# Side-chain changes in a nanobody against a Desulfovibrionaceae HPt domain

The site on this target, an HPt domain-containing protein from Desulfovibrionaceae, is a largely helical surface where aliphatic side chains lie among acidic and basic ones. A binder must cover the nonpolar groups while leaving the charges either solvated or paired with polar partners. All structures and outcomes here are computational predictions, untested by experiment.

Target sequence, which may be one domain of the protein: MDAASIAGALGKIGYDVDLYLDLCRICLQEIPVLRERLAGCPAQGSEEVFRLAHSCKNTCGAIGADICAALCARVETAARAGDAGETGALVGELVPELVRVEATVRRVLEDPVAYGLVPPE

Starting nanobody: QVQLQESGGGLVQAGGSLRLSCAASGSTSGIGTMGWYRQAPGKLRELVAAISSRGRTFYADSVKGRFTISRDNAKNTVYLQMNSLKAEDTAVYYCNAWVKRSGIAESYWGQGTQVTVSS

A model of the two together, with the target as the first chain:
């Protein structure tokens, strides 16, 4: 996530910083569960992978994690097509990206001002 | 502590509508964002919609244009108007509220209300 992606996400919610930070808190609650379940992909099958990727896309898109959301969309497409090889490869890219998003979101919540997130008076 | 109580769930035919309500009680002065989640059997709980104390909204893509979240800050109540319901909307719907106190943010959950959409 970078400043432009955060600004884009803020624009969709009327620049409400408090709502944005609450969406970030929601994301932190969900990412560890999504990462754990995605890491078990070989045991879960393509329908489960599709549902996990769909949920992940919604969560990451809400906060402007656009690289992650794009990977989630690609996983969805591969899983729906039944392409197990491509699905596995894309999940292998997605799991590390979820780790990066989680770390960045923690930093945003620790110091929102450093990311230009100043609540209105 | 904050207590959340959902109501308005039930059985409805596809294409129909329901309105969910969630009333907050207890120590409500610090309530910020309120929202609705849903969980179908065997699936992860997912955010459906959220609304800030200032009235700004977020919607999951799957419900945009069909669902409307609103709130009454005087009553500490959030609503979800659900139109054009589909079988895939069948789930337990949970109310959620974020409360900030002394720089700490905590979330609170209701017990859920069942929505069942029949074809």
């Amino acid at each position: 996530m970078d400043a432009a992606s955060i600004a884009g996400a803020l624009g969709k919610i009327g620049y409400d910083v408090d709502l944005y930070l609450d969406l970030c808190r929601i994301c932190l609650q969900e990412i560890p569960v999504l990462r754990e379940r995605l890491a078990g992909c070989p045991a879960q099958g393509s329908e489960e992978v599709f549902r996990l990727a769909h949920s992940c896309k919604n969560t990451c898109g809400a906060i402007g994690a656009d690289i992650c959301a794009a990977l989630c969309a690609r996983v969805e497409t591969a899983a729906r097509a039944g392409d197990a090889g491509e699905t596995g490869a894309l999940v292998g890219e997605l799991v590390p990206e979820l780790v990066r998003v989680e770390a960045t979101v923690r930093r945003v919540l620790e110091d929102p001002v450093a990311y230009g997130l100043v609540p209105p008076e | 502590q904050v207590q959340l109580q959902e109501s308005g769930g039930g059985l409805v035919q596809a294409g129909g509508s329901l309105r969910l309500s969630c009333a907050a009680s207890g120590s409500t002065s610090g309530i910020g964002t309120m929202g609705w989640y849903r969980q179908a059997p065997g699936k992860l709980r997912e955010l459906v919609a959220a609304i800030s104390s200032r009235g700004r909204t977020f919607y999951a893509d799957s419900v945009k244009g069909r669902f409307t979240i609103s709130r009454d800050n005087a009553k500490n109540t959030v609503y979800l108007q659900m139109n054009s319901l589909k079988a895939e909307d069948t789930a337990v719907y949970y109310c959620n509220a974020w409360v900030k106190r002394s720089g700490i943010a905590e979330s609170y959950w209701g017990q859920g209300t069942q929505v069942t959409v029949s074809s």

Each step makes one change to the working design, the best so far, and is compared with it. Numbering is sequential along each chain and follows no antibody scheme.

## Step 1: F58Y

F58Y, in CDR2, scores far below the starting design. Tyr58 lies against target Leu23 and Ala62 as Phe58 does, but binder Trp98 loses its contact with target Ile26. The added hydroxyl may be hard to accommodate on this nonpolar patch.

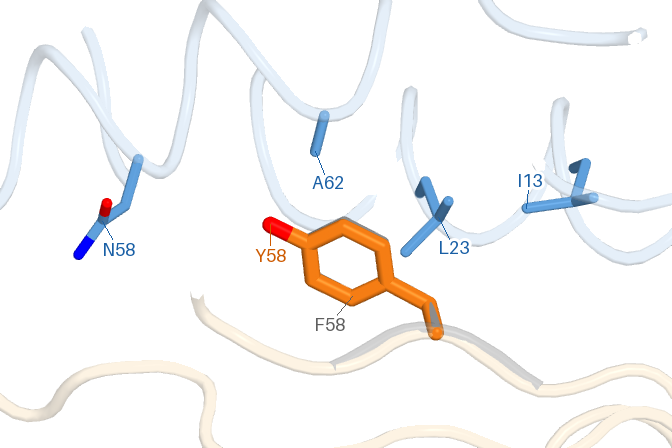
F58Y with target Ile13, Leu23, Asn58 and Ala62, showing the old side chain in gray, the new in orange and the target residues in blue. Only one of the repeated predictions is pictured each time, with dashes for its possible hydrogen bonds; the description keeps to bonds found in a majority of the models.

## Step 2: F58W

F58W raises predicted affinity and enters the working design. The indole keeps the phenyl ring's contacts with target Leu23 and Ala62 and also reaches Ile13 and Asn58. Elsewhere, the backbone of binder Leu47 gains a hydrogen bond to target Asn58. The broader ring probably covers the patch more fully.

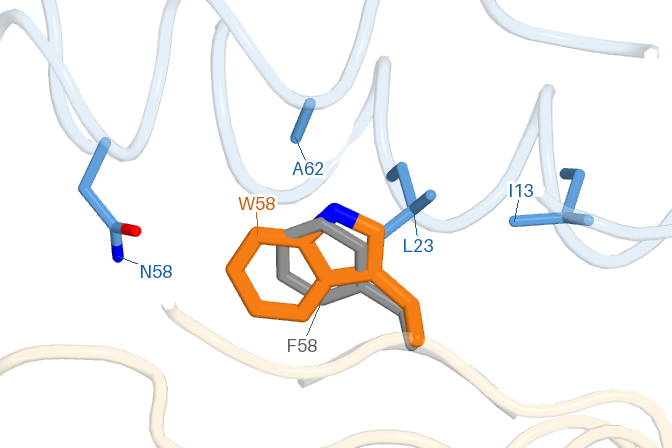
F58W beside target Ile13, Leu23, Asn58 and Ala62.

## Step 3: T33Y

T33Y, in CDR1, is predicted to be very harmful. Thr33 rests against target Leu19 and Asp22 and hydrogen-bonds to the latter, whereas the tyrosine variant cannot be placed reliably. The ring may be too large for this spot.

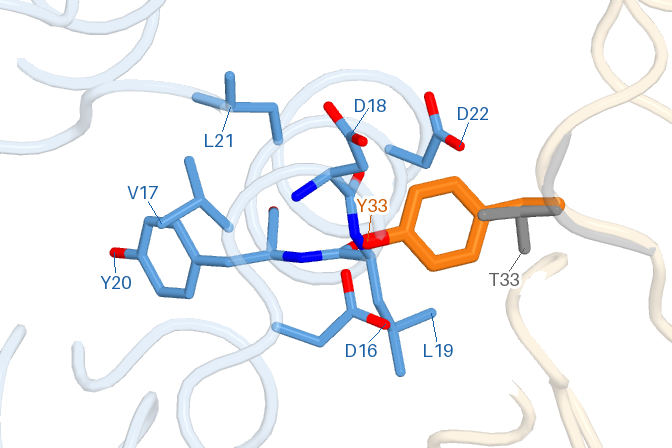
T33Y overlaid on the earlier pose, with target residues Asp16 through Asp22.

## Step 4: T33K

With T33K, predicted affinity falls sharply. Lysine could in principle pair with target Asp22, but no dependable binding mode emerges. A long, flexible cation seems a poor substitute for threonine's short-range hydrogen bond and packing.

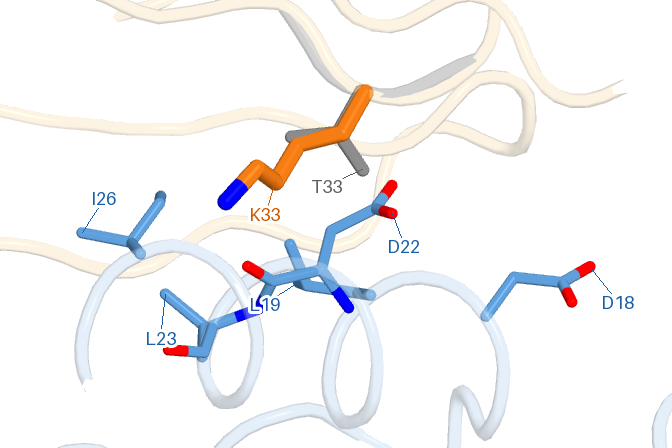
T33K overlaid on the earlier pose, with target Asp18, Leu19, Asp22, Leu23 and Ile26.

## Step 5: S52Q

S52Q, in CDR2, scores far below the working design. Ser52 hydrogen-bonds to target Asp16 and contacts Leu19. The variant docks differently, with Gln52 bonding to the backbone of target Pro119 and lying against Glu121. The shift suggests that glutamine does not fit the original arrangement.

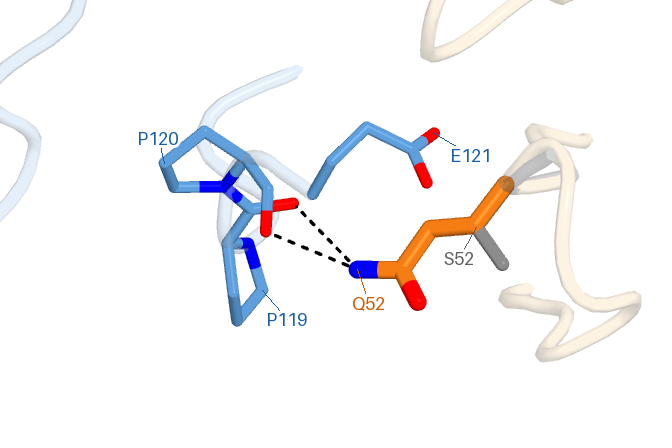
S52Q with target Pro119, Pro120 and Glu121, the earlier binder superposed on the variant's pose.

## Step 6: T33A

The T33A variant is expected to be a much weaker binder. Alanine lacks the hydroxyl and branched shape that threonine offers target Asp22 and Leu19, and the modelled complex becomes uncertain. Excess bulk alone is therefore unlikely to explain this position's sensitivity.

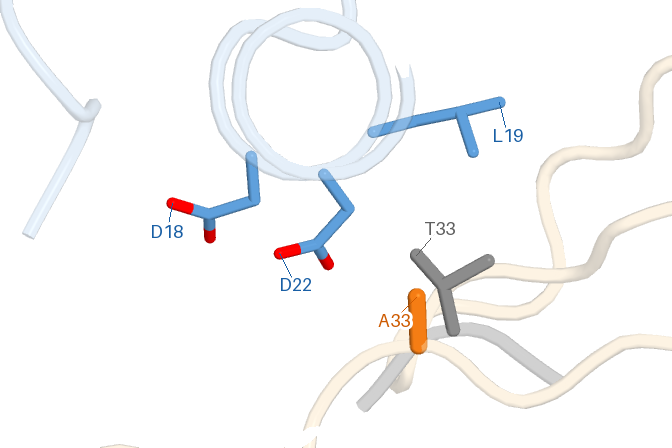
T33A near target Asp18, Leu19 and Asp22.

## Step 7: S52T

Predicted affinity drops steeply with S52T. Threonine retains a hydroxyl like the one serine offers target Asp16, yet the variant finds no convincing orientation. Its extra methyl group may crowd the space beside target Asp16 and Leu19, or strain the loop.

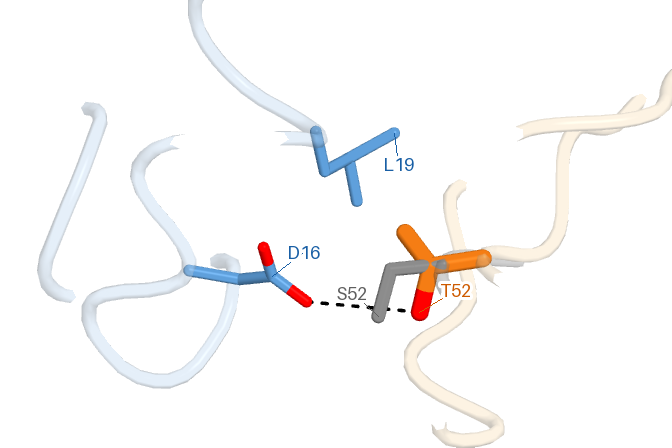
S52T beside target Asp16 and Leu19.

## Step 8: R56L

R56L, in CDR2, is predicted to do substantial harm. Leu56 keeps arginine's contacts with target Gly14 and Asp16, but the backbone hydrogen bond from binder Leu47 to target Asn58 disappears. A purely nonpolar side chain may be a poor neighbor for the Asp16 carboxylate.

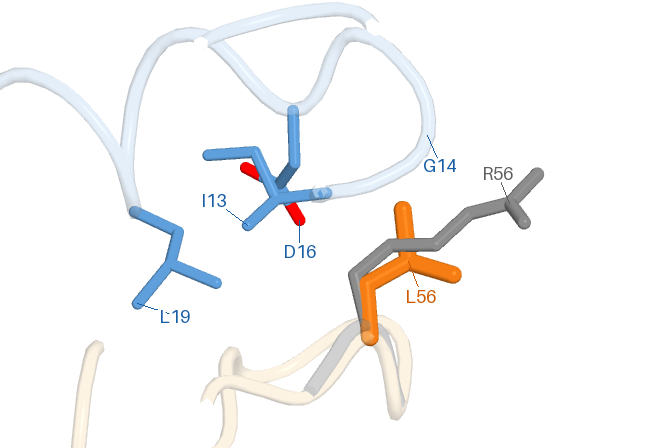
R56L with target Ile13, Gly14, Asp16 and Leu19.

## Step 9: T57L

T57L, at the next CDR2 position, scores far lower than the working design. Thr57 only grazes target Lys12, Ile13 and Leu19, and Leu57 is similarly peripheral to Ile13 and Leu19. These contacts do not explain the loss.

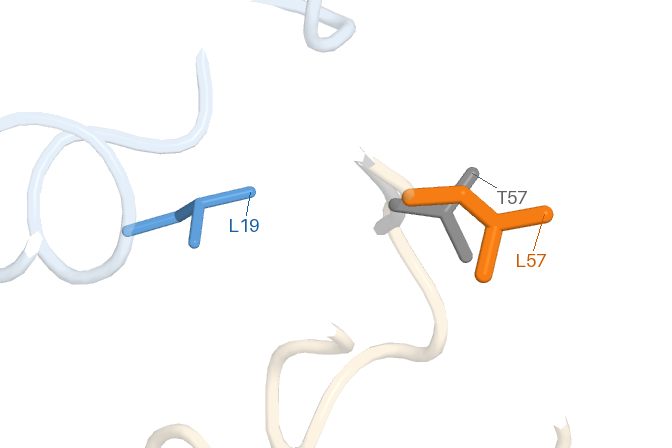
T57L near target Leu19.

## Step 10: W58L

W58L is expected to weaken binding greatly. Trp58 spans target Ile13, Leu23, Asn58 and Ala62, while the leucine variant has no well-defined placement. Hydrophobicity without a broad, flat ring appears insufficient.

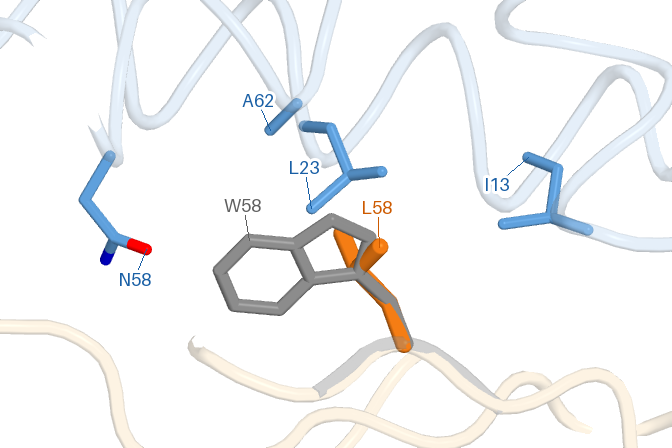
W58L overlaid on the earlier pose, with target Ile13, Leu23, Asn58 and Ala62.

## Step 11: W58K

A large fall in predicted affinity follows W58K. The indole's packing is removed, and the resulting model is too uncertain to assign new contacts. Lysine would presumably bring an unpaired charge onto the mostly nonpolar patch around target Leu23.

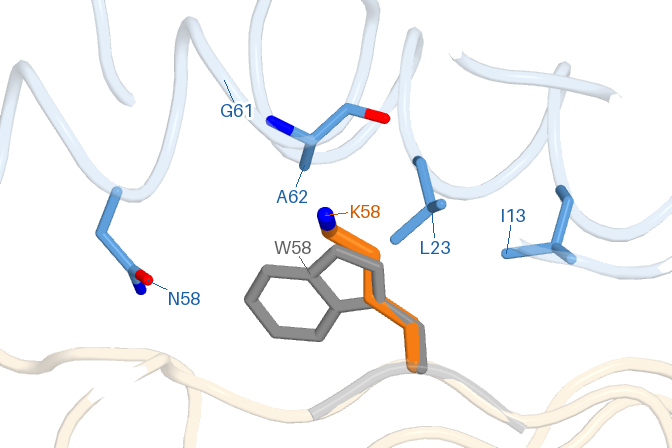
W58K overlaid on the earlier pose, with target Ile13, Leu23, Asn58, Gly61 and Ala62.

## Step 12: A50S

A50S, in CDR2, is predicted to be strongly detrimental. Ala50 makes only glancing contact with target Leu19, and the serine variant does not dock reliably. Burying a hydroxyl there could be costly, although so slight a contact offers little evidence.

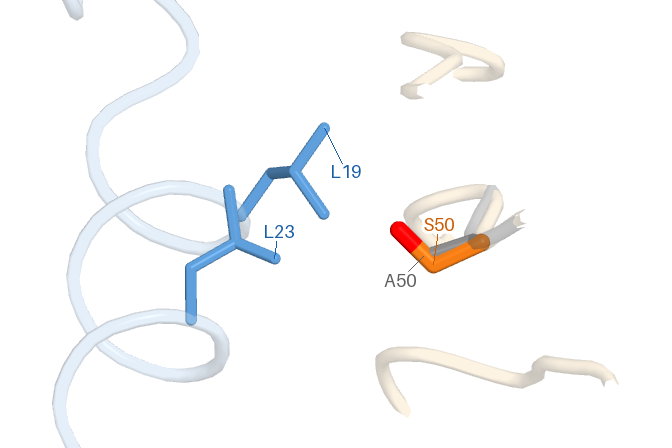
A50S overlaid on the earlier pose, with target Leu19 and Leu23.

## Step 13: T33R

T33R scores far below the working design. No trustworthy arrangement replaces threonine's contacts with target Leu19 and Asp22. As with lysine, a charge complementary to Asp22 apparently cannot make up for a mismatch in shape.

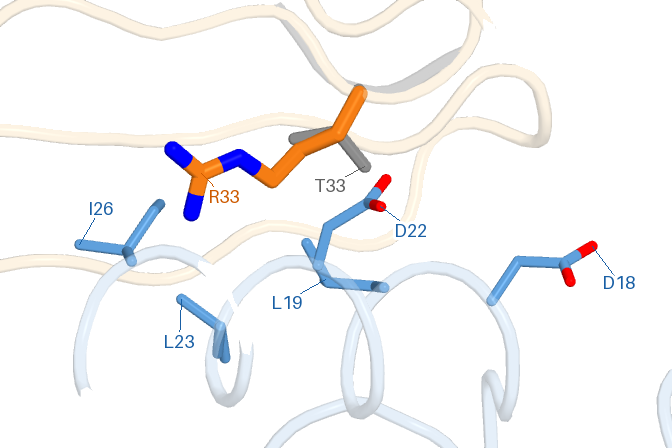
T33R overlaid on the earlier pose, with target Asp18, Leu19, Asp22, Leu23 and Ile26.

## Step 14: S52G

S52G is predicted to be helpful and joins F58W in the working design. Gly52 gives up serine's hydrogen bond to target Asp16 and only brushes Asp16 and Leu19, so its own contacts do not account for the gain. Taken with the glutamine and threonine results, this suggests that room or backbone freedom matters more here than the bond.

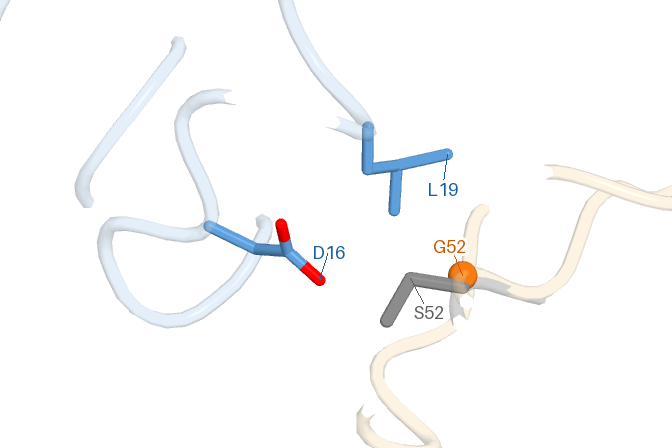
S52G beside target Asp16 and Leu19.

## Step 15: R56Q

R56Q is predicted to be harmless, but offers no clear gain and is not kept. Gln56 retains arginine's contacts with target Ile13 and Asp16, though not Gly14. Polarity may matter more than charge here, with the caveat that leucine is tested only in the Ser52 background.

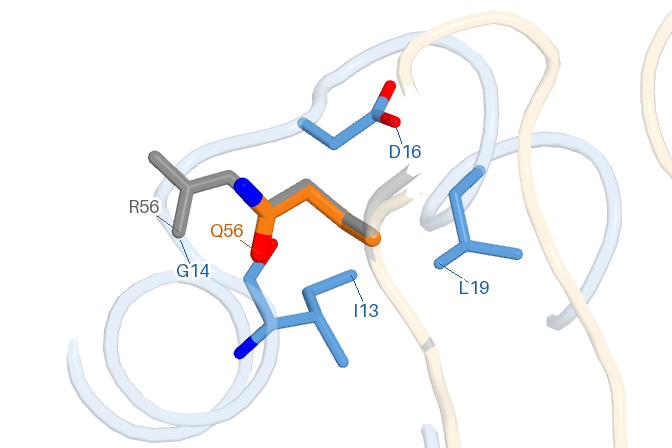
R56Q with target Ile13, Gly14, Asp16 and Leu19.

## Step 16: S107W

S107W, in CDR3, lowers predicted affinity. Ser107 scarcely reaches target Gln29, whereas Trp107 lies against it. A bulky ring on this polar side chain may cost more than the added contact returns.

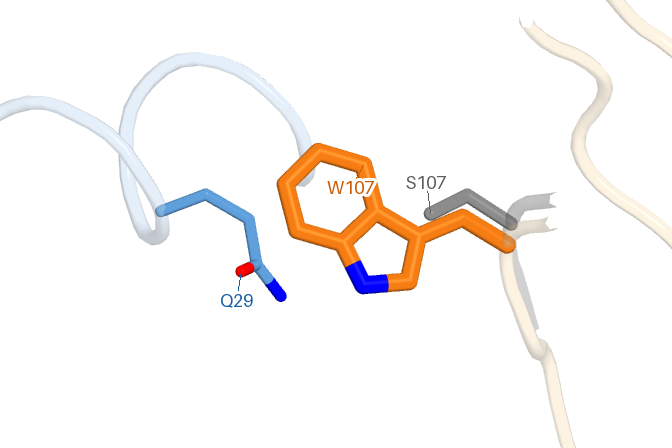
S107W near target Gln29.

## Step 17: S107Q

S107Q scores about level with the working design and is not adopted. Gln107 turns serine's marginal contact with target Gln29 into a hydrogen bond, and binder Lys43 no longer has its charge close to that of target Arg51. However, binder Thr33 loses its backbone hydrogen bond to target Asp22, and binder Leu44 loses contact with target Leu52. These effects may cancel.

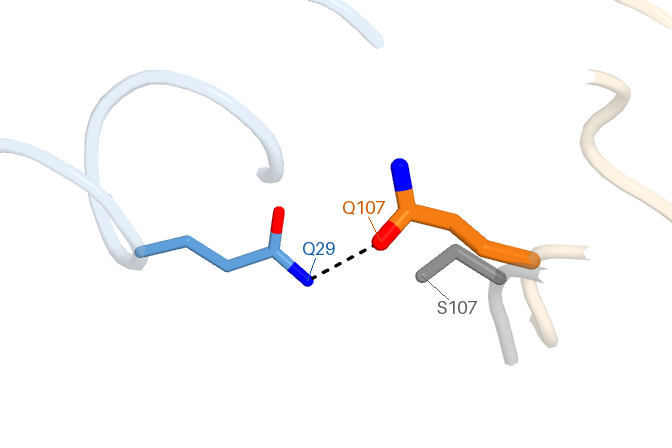
S107Q near target Gln29.

## The design carrying F58W and S52G

The best design combines F58W and S52G. It scores far above the starting nanobody, and its interface is predicted with confidence.

Final sequence: QVQLQESGGGLVQAGGSLRLSCAASGSTSGIGTMGWYRQAPGKLRELVAAIGSRGRTWYADSVKGRFTISRDNAKNTVYLQMNSLKAEDTAVYYCNAWVKRSGIAESYWGQGTQVTVSS

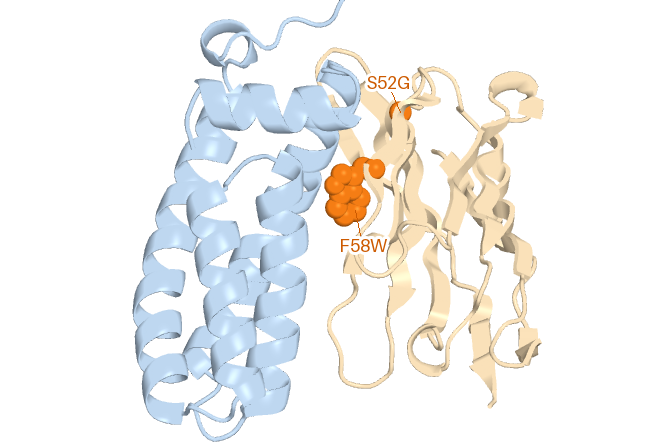
The whole complex, with the target in pale blue, the binder in pale orange and the F58W and S52G positions as orange spheres.

## What the target asks of a binder

The predictions favor a broad aromatic ring at binder position 58, over target Ile13, Leu23 and Ala62. Tryptophan outscores phenylalanine, while tyrosine, leucine and lysine fare poorly. At position 33 they favor threonine, which is compact and both packs against target Leu19 and hydrogen-bonds to Asp22. Position 52 does best with glycine, and position 56 accepts arginine or glutamine beside target Asp16.

Other modelled contacts are not probed by any step. In CDR3, Trp98 covers target Asp22, Arg25, Ile26 and Gln29. Binder Arg54 forms salt bridges with target Asp16 and Asp18, and binder Lys100 also pairs with Asp18. From the framework, Tyr37 and Leu47 meet target Ile26, and Leu44 lies against target Leu34, Arg37 and Leu52.

The predictions disfavor enlarging position 52, shrinking or enlarging Thr33, and introducing serine at 50, leucine at 56 or 57, or tryptophan at 107. Overall, they appear to reward close steric fit more than additional hydrogen bonds or charges.